Editing an antibody Fv against toxin ParE1/3/4

The target is toxin ParE1/3/4 from Bacillota: MSGHKVVYSEQAEKDLREIYEYIALTLLEPDIAKGQARRIMDAVVKLHHMPLRHQLYEKEPWRSKGLRVLPVDNYLVFYLPVEKQKTVAVVRIMYGGRNVEEQLLRTDTDK

The starting Fv, with its heavy (H:) and light (L:) chains each numbered sequentially, is: VH: QVQLKESGPGLVAPSQSLSITCTVSGFSLTSNGINWVRQPPEKGLEWLGMIFSDGSAAYNSALKSRLSITKDNSKSQVFLKMNSLQTDDTARYYCAMFSFYIDSNYWGQGTLVTVSA VL: NIMMTQSPSSLAVSAGEKVTMSCKSSQSLLFPQAKDDILAWYQQKPGQSPKLLIYWASSRKSGVPDRFTGSGSGTDFTLTINSVQTEDLAVYYCHQYSGRRTFGGGTKLEIK

Here is the predicted structure of the unmutated complex.
Amino acid sequence: MSGHKVVYSEQAEKDLREIYEYIALTLLEPDIAKGQARRIMDAVVKLHHMPLRHQLYEKEPWRSKGLRVLPVDNYLVFYLPVEKQKTVAVVRIMYGGRNVEEQLLRTDTDK
Amino acid sequence: QVQLKESGPGLVAPSQSLSITCTVSGFSLTSNGINWVRQPPEKGLEWLGMIFSDGSAAYNSALKSRLSITKDNSKSQVFLKMNSLQTDDTARYYCAMFSFYIDSNYWGQGTLVTVSA
Amino acid sequence: NIMMTQSPSSLAVSAGEKVTMSCKSSQSLLFPQAKDDILAWYQQKPGQSPKLLIYWASSRKSGVPDRFTGSGSGTDFTLTINSVQTEDLAVYYCHQYSGRRTFGGGTKLEIK
């Protein structure tokens, strides 16, 4: 049980809920929605081990801030390893698209 | 260098099963799903199904009862199995990885499967 | 379950002319979290595998000429070729890539 504690920000929890609700309630595909949410959550749990293994997001200022990207199918999990506290903070979970940078800019990472 | 290559039987008799292997390189099956698409001669594209990063699958609802998609992550291979073939299953079968985050979209060359008595 | 309907099924134009073709979905493709539509356009030239032209309804893939323009949102989408070239002879497919994926029936473009 050694390793990093993995926590979701409020925005990341909302992101995951919105992804689930769109697939389940708008697309009417609840079995696919459940599977996608499970795959994302399972991948996030694994970040307790070696959280620096995934690539830095390549655009500034995020690269210099240490923001890392974990792809899960067509979704991107953005997280910050906080080594001093042995914590991984999941910042955002988004469908990989052209508005990712705009949504990151609206995300408060200074907590 | 993402690459996908289909390998299939070419000719299959009616009522038999089809098995096609997609071998991938340049990306991880644990992070990306793989789609199967077919195209009958002189006709349009038909999505058959996909396998997700965790090995679960989704299928075209009209074909679901005849399809099975599985994979072996360690061999970088995805497998399509289709049962109870009929002559209208004659098509070119593609595997593809659709990634729109970095505007990447990769198709294999496709493999022709002919169902003939 | 999302049906994709393309029209017309075929058309023929002279080189240099403007072409539009339609794609309609049975459900909205606007993904609220992404604030964008989960729709792509493919070009398939004779004897070739399909190639991505447009994704997110209006974003051109790298290397696609700017004469290709995607537009629309929700359930109604349009591909426009502003000045058709002879190499644009192809079948064009729309494709939704949310949950289960679906292709339209295609629009065949011929050059007179």

Nothing here rests on measurement; every structure and every effect on binding is predicted.

1. The first trial pairs H:S31->N with H:S56->R. H:S31 shares a backbone hydrogen bond with target D73, and H:S56 hydrogen-bonds to target R39. The verdict is reduced predicted binding. The variant cannot be placed reliably on the target, but an arginine beside target R39 plausibly trades a hydrogen bond for charge repulsion.

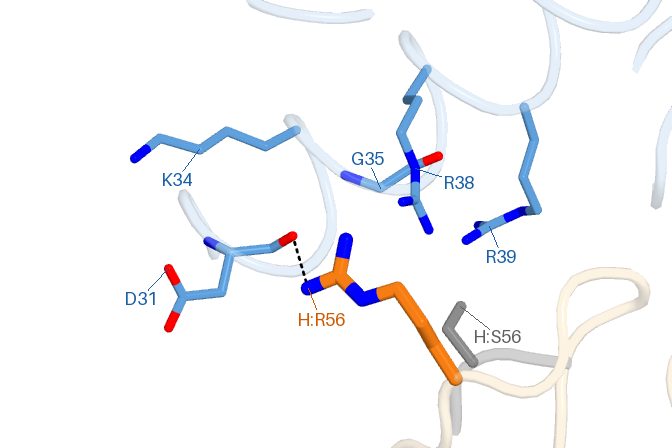
H:S56->R near target R38 and R39, with the old side chain gray, the new one orange and target residues blue. The close-ups each come from a single predicted structure, whose polar contacts are dashed; only those that persist from model to model count as bonds in the text.

2. H:S99->T and L:L29->G change residues that only graze target N74 and Y22, respectively. Introduced into the working design, they produce a predicted loss in binding. No dependable pose emerges, and such faint contacts explain little. Glycine may loosen light-chain CDR1.

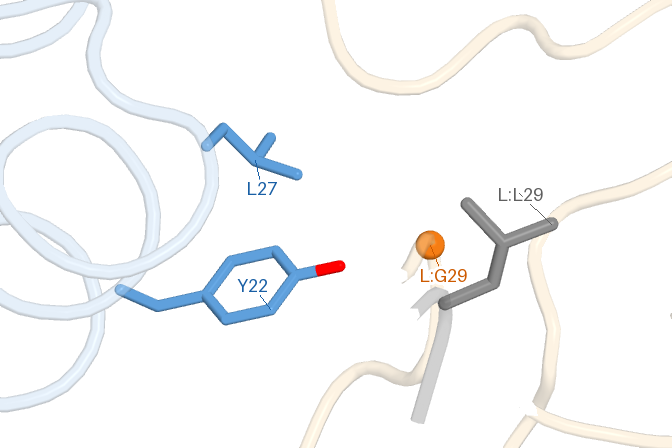
L:L29->G beside target Y22 and L27.

3. Next come L:W56->R and L:S98->R. L:W56 lies along target Y95 through R98, with a backbone hydrogen bond to the latter, while L:S98 touches target L27. Should the binder carry both, its affinity is expected to fall. The new geometry is uncertain, but positive charge seems a poor match for either target R98 or the nonpolar L27.

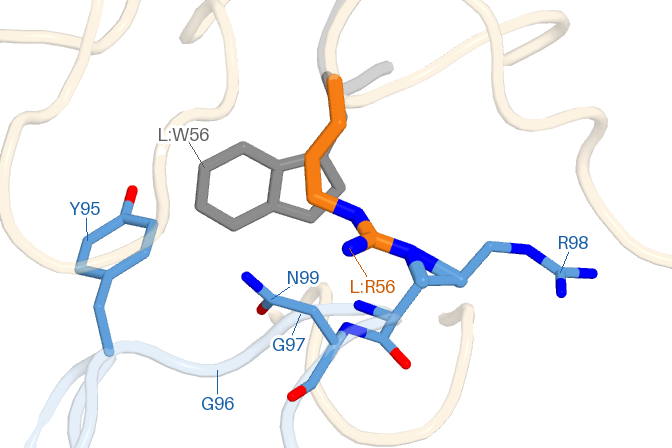
L:W56->R with the target stretch from Y95 to N99.

4. This trial combines H:F52->L and L:R100->Y. H:F52 rests against target R39; L:R100 contacts target I32 and forms a salt bridge with target E29. The model says the pair weakens the interface. It offers no trustworthy pose, though losing either the ring against arginine or the charge pair could be responsible.

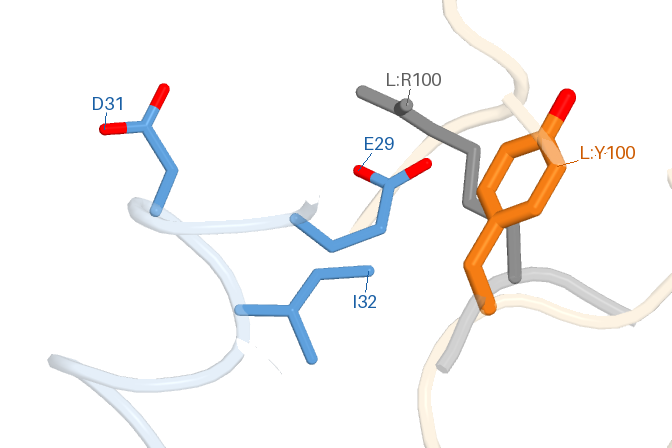
L:R100->Y near target E29, D31 and I32.

5. L:F31->K and L:A34->L both fall in light-chain CDR1. L:F31 nestles among target I19, Y22, Y75 and Y95, and the L:A34 backbone hydrogen-bonds to target N99. The computed verdict is sharply reduced binding. The new contacts are unresolved, but burying a lysine charge in that aromatic cluster is probably costly.

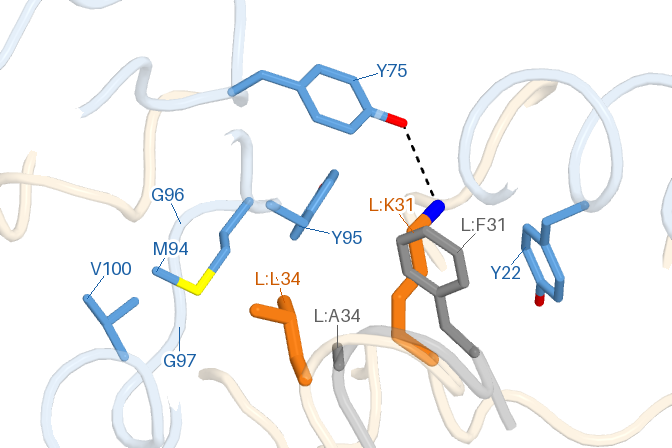
L:F31->K and L:A34->L with target Y22, Y75, M94 and Y95.

6. H:Y101->N changes a CDR3 ring lying against target L76 and G96, while L:F31->W enlarges the ring in the target's tyrosine cluster. In the working design, they produce a large predicted loss in binding. Without a reliable pose, I can only suggest that asparagine covers too little surface or that tryptophan crowds the cluster.

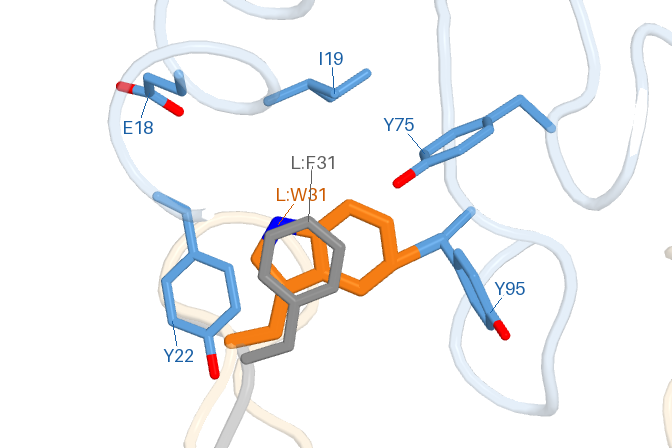
L:F31->W among target I19, Y22, Y75 and Y95.

7. H:F52->I and H:Y101->V put branched aliphatic side chains where rings meet target R39 and target L76 and G96, respectively. Should the binder carry these, its predicted affinity will fall steeply. The complex is not confidently modelled; perhaps neither replacement can reproduce the reach and flat face of a ring.

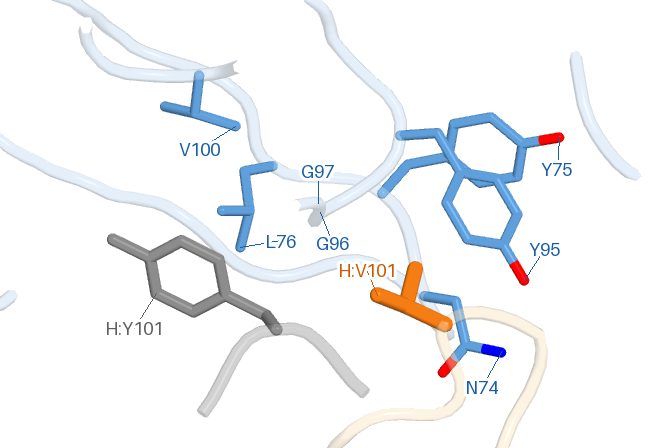
H:Y101->V laid onto the earlier design's pose, near target L76, Y95 and G96.

8. The edits are H:F52->Y, against target R39, and L:S98->D, against target L27. The model says they strengthen the interface, and both enter the working design. H:Y52 keeps target R39 and also reaches D73. L:D98 meets target Y22, I23 and Y95 and hydrogen-bonds to Y75, while contacts around light-chain CDR1 reshuffle. Broader contact at either position could explain the gain.

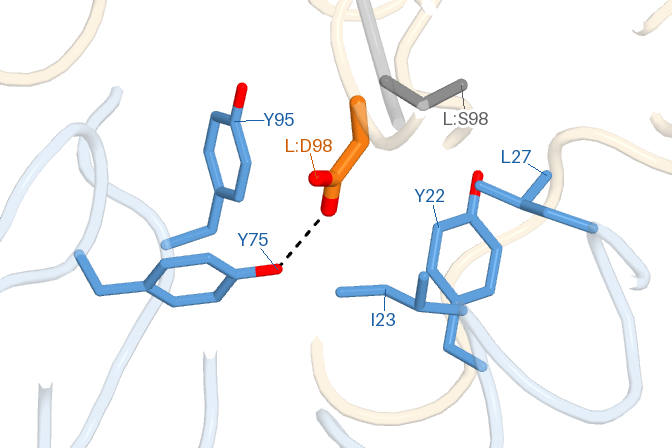
L:S98->D with target Y22, I23, L27, Y75 and Y95.

9. H:F100->I comes with L:R100->V. H:F100 only brushes target N74, G96 and G97, whereas L:R100 now engages target E29 and I32 and forms a salt bridge with D31. The verdict is weaker predicted binding. H:I100 settles against target P71, D73 and N74, but L:V100 retains only target E29, and hydrogen bonds to target D73 and Y95 disappear elsewhere. The lost polar interactions may outweigh the added packing.

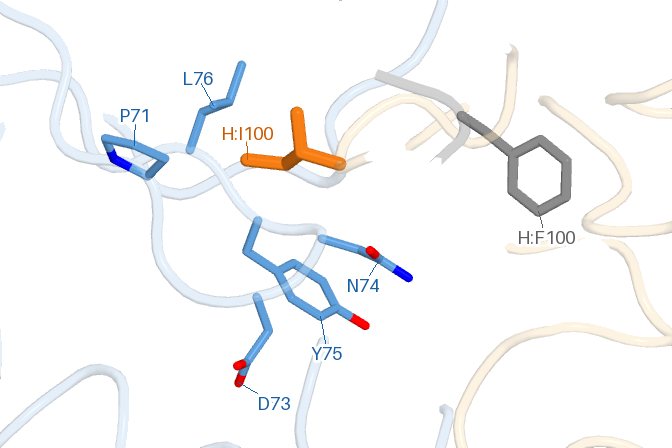
H:F100->I near target P71, D73 and N74, with the old binder laid onto the new pose.

10. Here the edits are L:S28->Y and L:S59->N. L:S28 skims target Y22, T26 and L27; L:S59 touches and hydrogen-bonds to target R98. Introduced into the working design, they produce essentially no change in predicted binding and are not kept. L:Y28 leans on target T26, and L:N59 touches target R98 without the hydrogen bond. The effects may cancel, or both may be small.

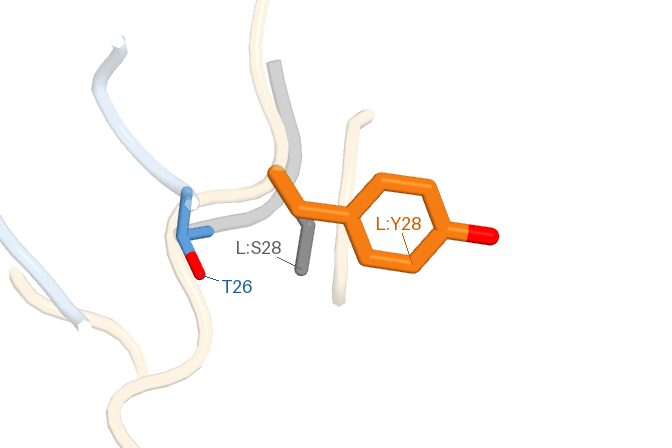
L:S28->Y beside target T26.

11. H:G33->Q and L:R101->L alter residues in marginal contact with target D73 and N74, respectively. Should the binder carry them, its affinity is predicted to rise, so both are kept. H:Q33 remains marginal and L:L101 has no steady target contact, so direct contacts do not explain the gain. It may be indirect: H:S31 recovers its backbone bond with target D73, and the L:R100 salt bridge moves from target D31 to E29.

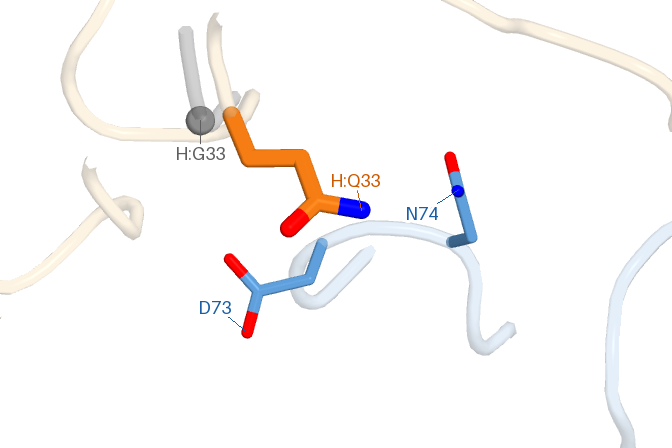
H:G33->Q near target D73 and N74.

12. L:S58->N changes a hydrogen-bond partner of target R98, and L:D98->L replaces the aspartate that touches target Y22, I23 and Y95 and bonds to Y75. The model says the interface strengthens, and both edits carry forward. L:N58 preserves its hydrogen bond, L:L98 lies against target Y22 and L27, and L:L30 and L:P32 pick up contacts with target Y22. Leucine plausibly suits this largely nonpolar patch because it avoids the cost of burying a charge.

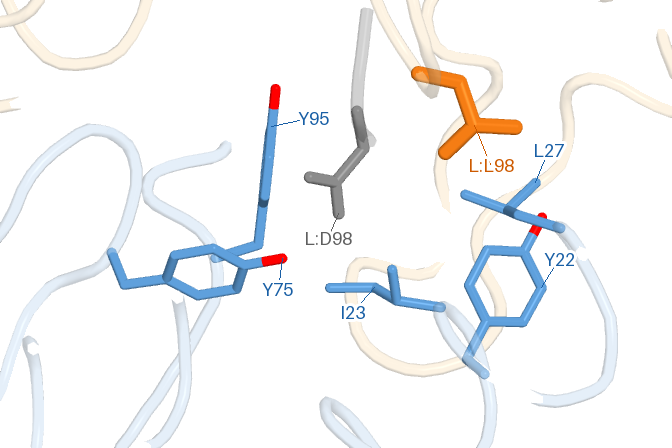
L:D98->L among target Y22, I23, L27, Y75 and Y95.

13. Now take L:K35->Q with L:D36->W. L:K35 makes a backbone hydrogen bond to target N99 but sits near the like charge of target R106; L:D36 forms a salt bridge with target R98. The verdict is greatly reduced predicted binding. No pose is dependable, but losing the salt bridge and adding bulk probably outweigh any relief from repulsion.

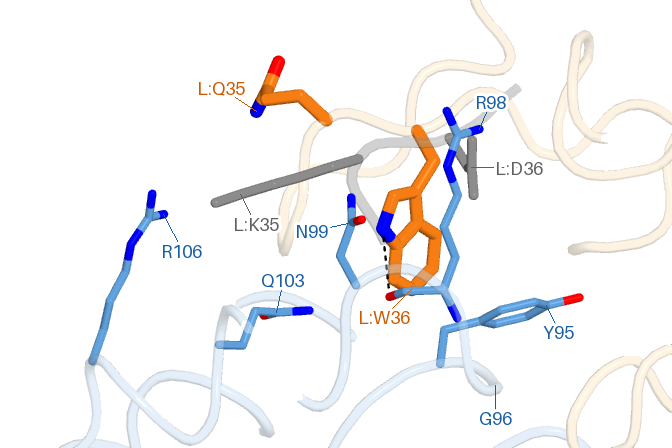
L:D36->W and L:K35->Q with target R98, N99 and R106.

14. L:S28->Y returns, this time with L:F31->S. L:S28 grazes target Y22, and L:F31 contacts target Y22, Y75 and Y95. Put into the working design, the pair produces a computed loss in binding. L:Y28 makes a backbone hydrogen bond to target Y22, but L:S31 reaches only target Y95. Since L:S28->Y belongs to a neutral pair in trial 10, the missing ring is the likelier cause.

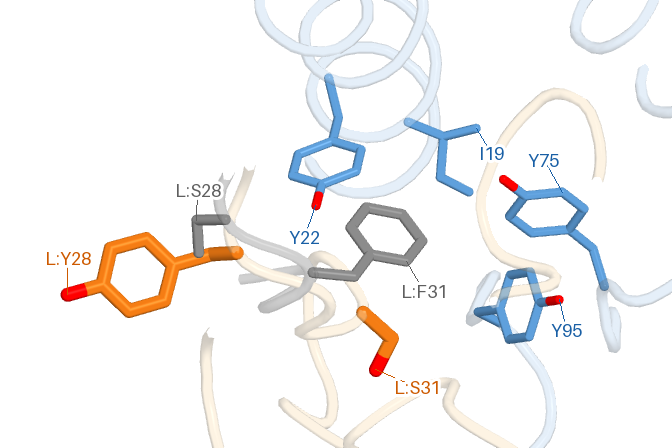
L:F31->S and L:S28->Y with target I19, Y22, Y75 and Y95.

15. H:D54->T removes an acid lying against target R39, and L:F31->L puts an aliphatic side chain in the target's tyrosine cluster. Should the binder carry both, its modelled affinity will drop sharply. H:T54 still touches target R39, while L:L31 keeps target Y22 and Y95 but misses Y75. Nearby backbone bonds to target Y22 and N99 also go, although hydrogen bonds form elsewhere. Poorer charge complementarity and lost aromatic packing could both contribute.

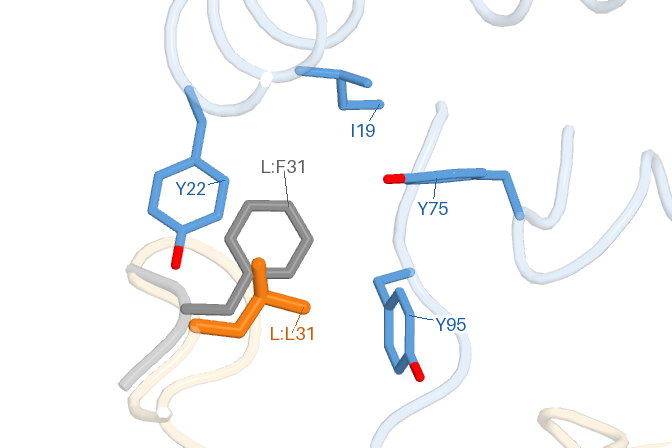
L:F31->L among target I19, Y22, Y75 and Y95.

16. L:F31->Y adds a hydroxyl to the ring contacting target Y22, Y75 and Y95, and L:S59->A removes one that hardly reaches target R98. The model says interface strength stays about the same, so the working design stands. L:Y31 contacts target Y22 and Y95, and L:D36 gains a bond to the target R98 backbone as L:L30 loses its bond to target Y22. A similarly sized ring seems tolerated.

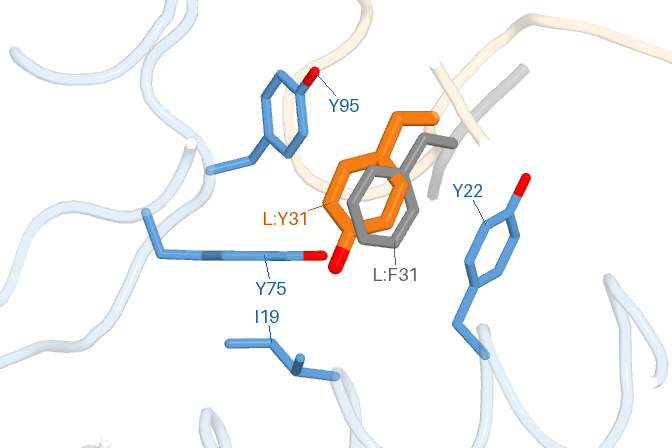
L:F31->Y among target I19, Y22, Y75 and Y95.

17. H:Y52->S removes the ring against target R39 and D73, while L:P32->E replaces a proline resting on target Y22. The verdict is much weaker predicted binding. H:S52 hydrogen-bonds to target R39 but loses D73, L:E32 scarcely meets target Y22, and L:A34 and L:I38 come off target Y95. A hydrogen bond may be poor compensation for a ring, and the proline may help shape its loop.

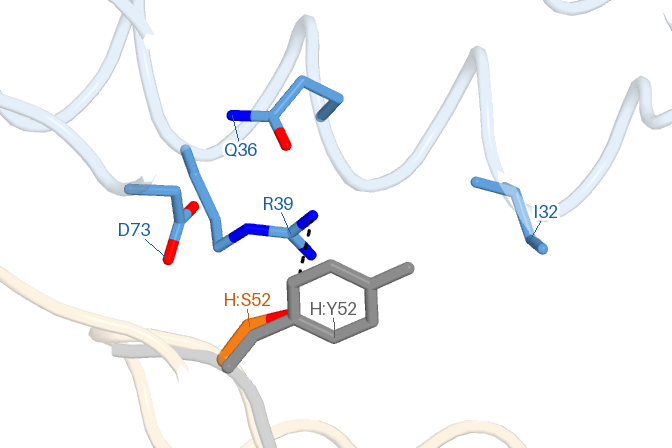
H:Y52->S with target I32, Q36, R39 and D73.

18. L:F31->Y is paired with L:G99->A. L:F31 contacts target Y22, Y75 and Y95, and L:G99 only skims target L27. Introduced into the working design, the edits produce a predicted gain in binding and are kept. L:Y31 holds those tyrosine contacts and hydrogen-bonds to target Y75, while L:A99 meets target I32. Trial 16 hints that the alanine matters, perhaps by filling a small gap, but neither edit is tested alone.

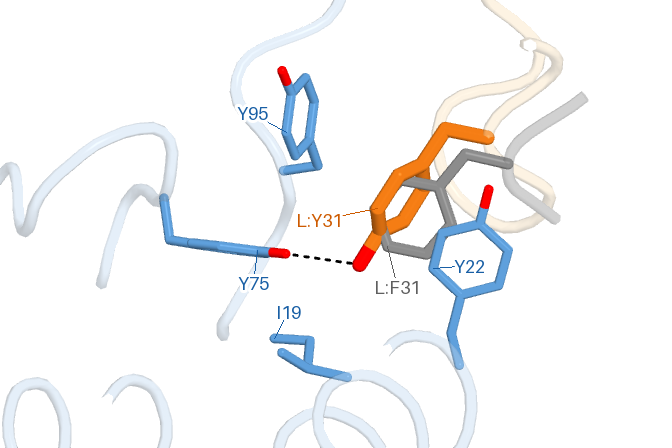
L:F31->Y with target I19, Y22, Y75 and Y95.

The design from trial 18 is the best overall and is predicted to bind far better than the start. It carries H:G33->Q, H:F52->Y, L:F31->Y, L:S58->N, L:S98->L (by way of aspartate), L:G99->A and L:R101->L.

Its sequence is: VH: QVQLKESGPGLVAPSQSLSITCTVSGFSLTSNQINWVRQPPEKGLEWLGMIYSDGSAAYNSALKSRLSITKDNSKSQVFLKMNSLQTDDTARYYCAMFSFYIDSNYWGQGTLVTVSA VL: NIMMTQSPSSLAVSAGEKVTMSCKSSQSLLYPQAKDDILAWYQQKPGQSPKLLIYWANSRKSGVPDRFTGSGSGTDFTLTINSVQTEDLAVYYCHQYLARLTFGGGTKLEIK

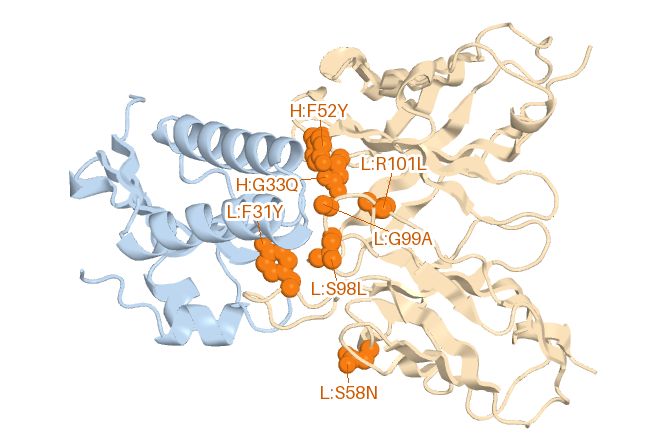
The whole final complex, with the target pale blue, the binder pale orange and side chains that differ from the start as orange spheres.

Because the edits come in pairs, what this target wants at any single position is an inference. The predictions favor phenylalanine or tyrosine at L:31, set among target Y22, Y75 and Y95, with L:P32 alongside. Next to that cluster, they favor nonpolar residues: L:L98 against target Y22 and L27, and the small L:A99 against target I32.

Target R39 and R98 each appear to suit a ring, an acid and a small hydrogen-bonding partner. H:Y52, H:D54 and H:S56 surround R39, with the acid forming a salt bridge to neighboring target R38, while L:W56, L:D36 and L:N58 surround R98. The predictions also favor keeping H:Y101 on target L76 and the positive L:R100 by target E29. They disfavor swapping these rings for small or aliphatic residues, placing lysine or tryptophan at L:31, removing the charge pairs, and adding arginine beside the target's own arginines.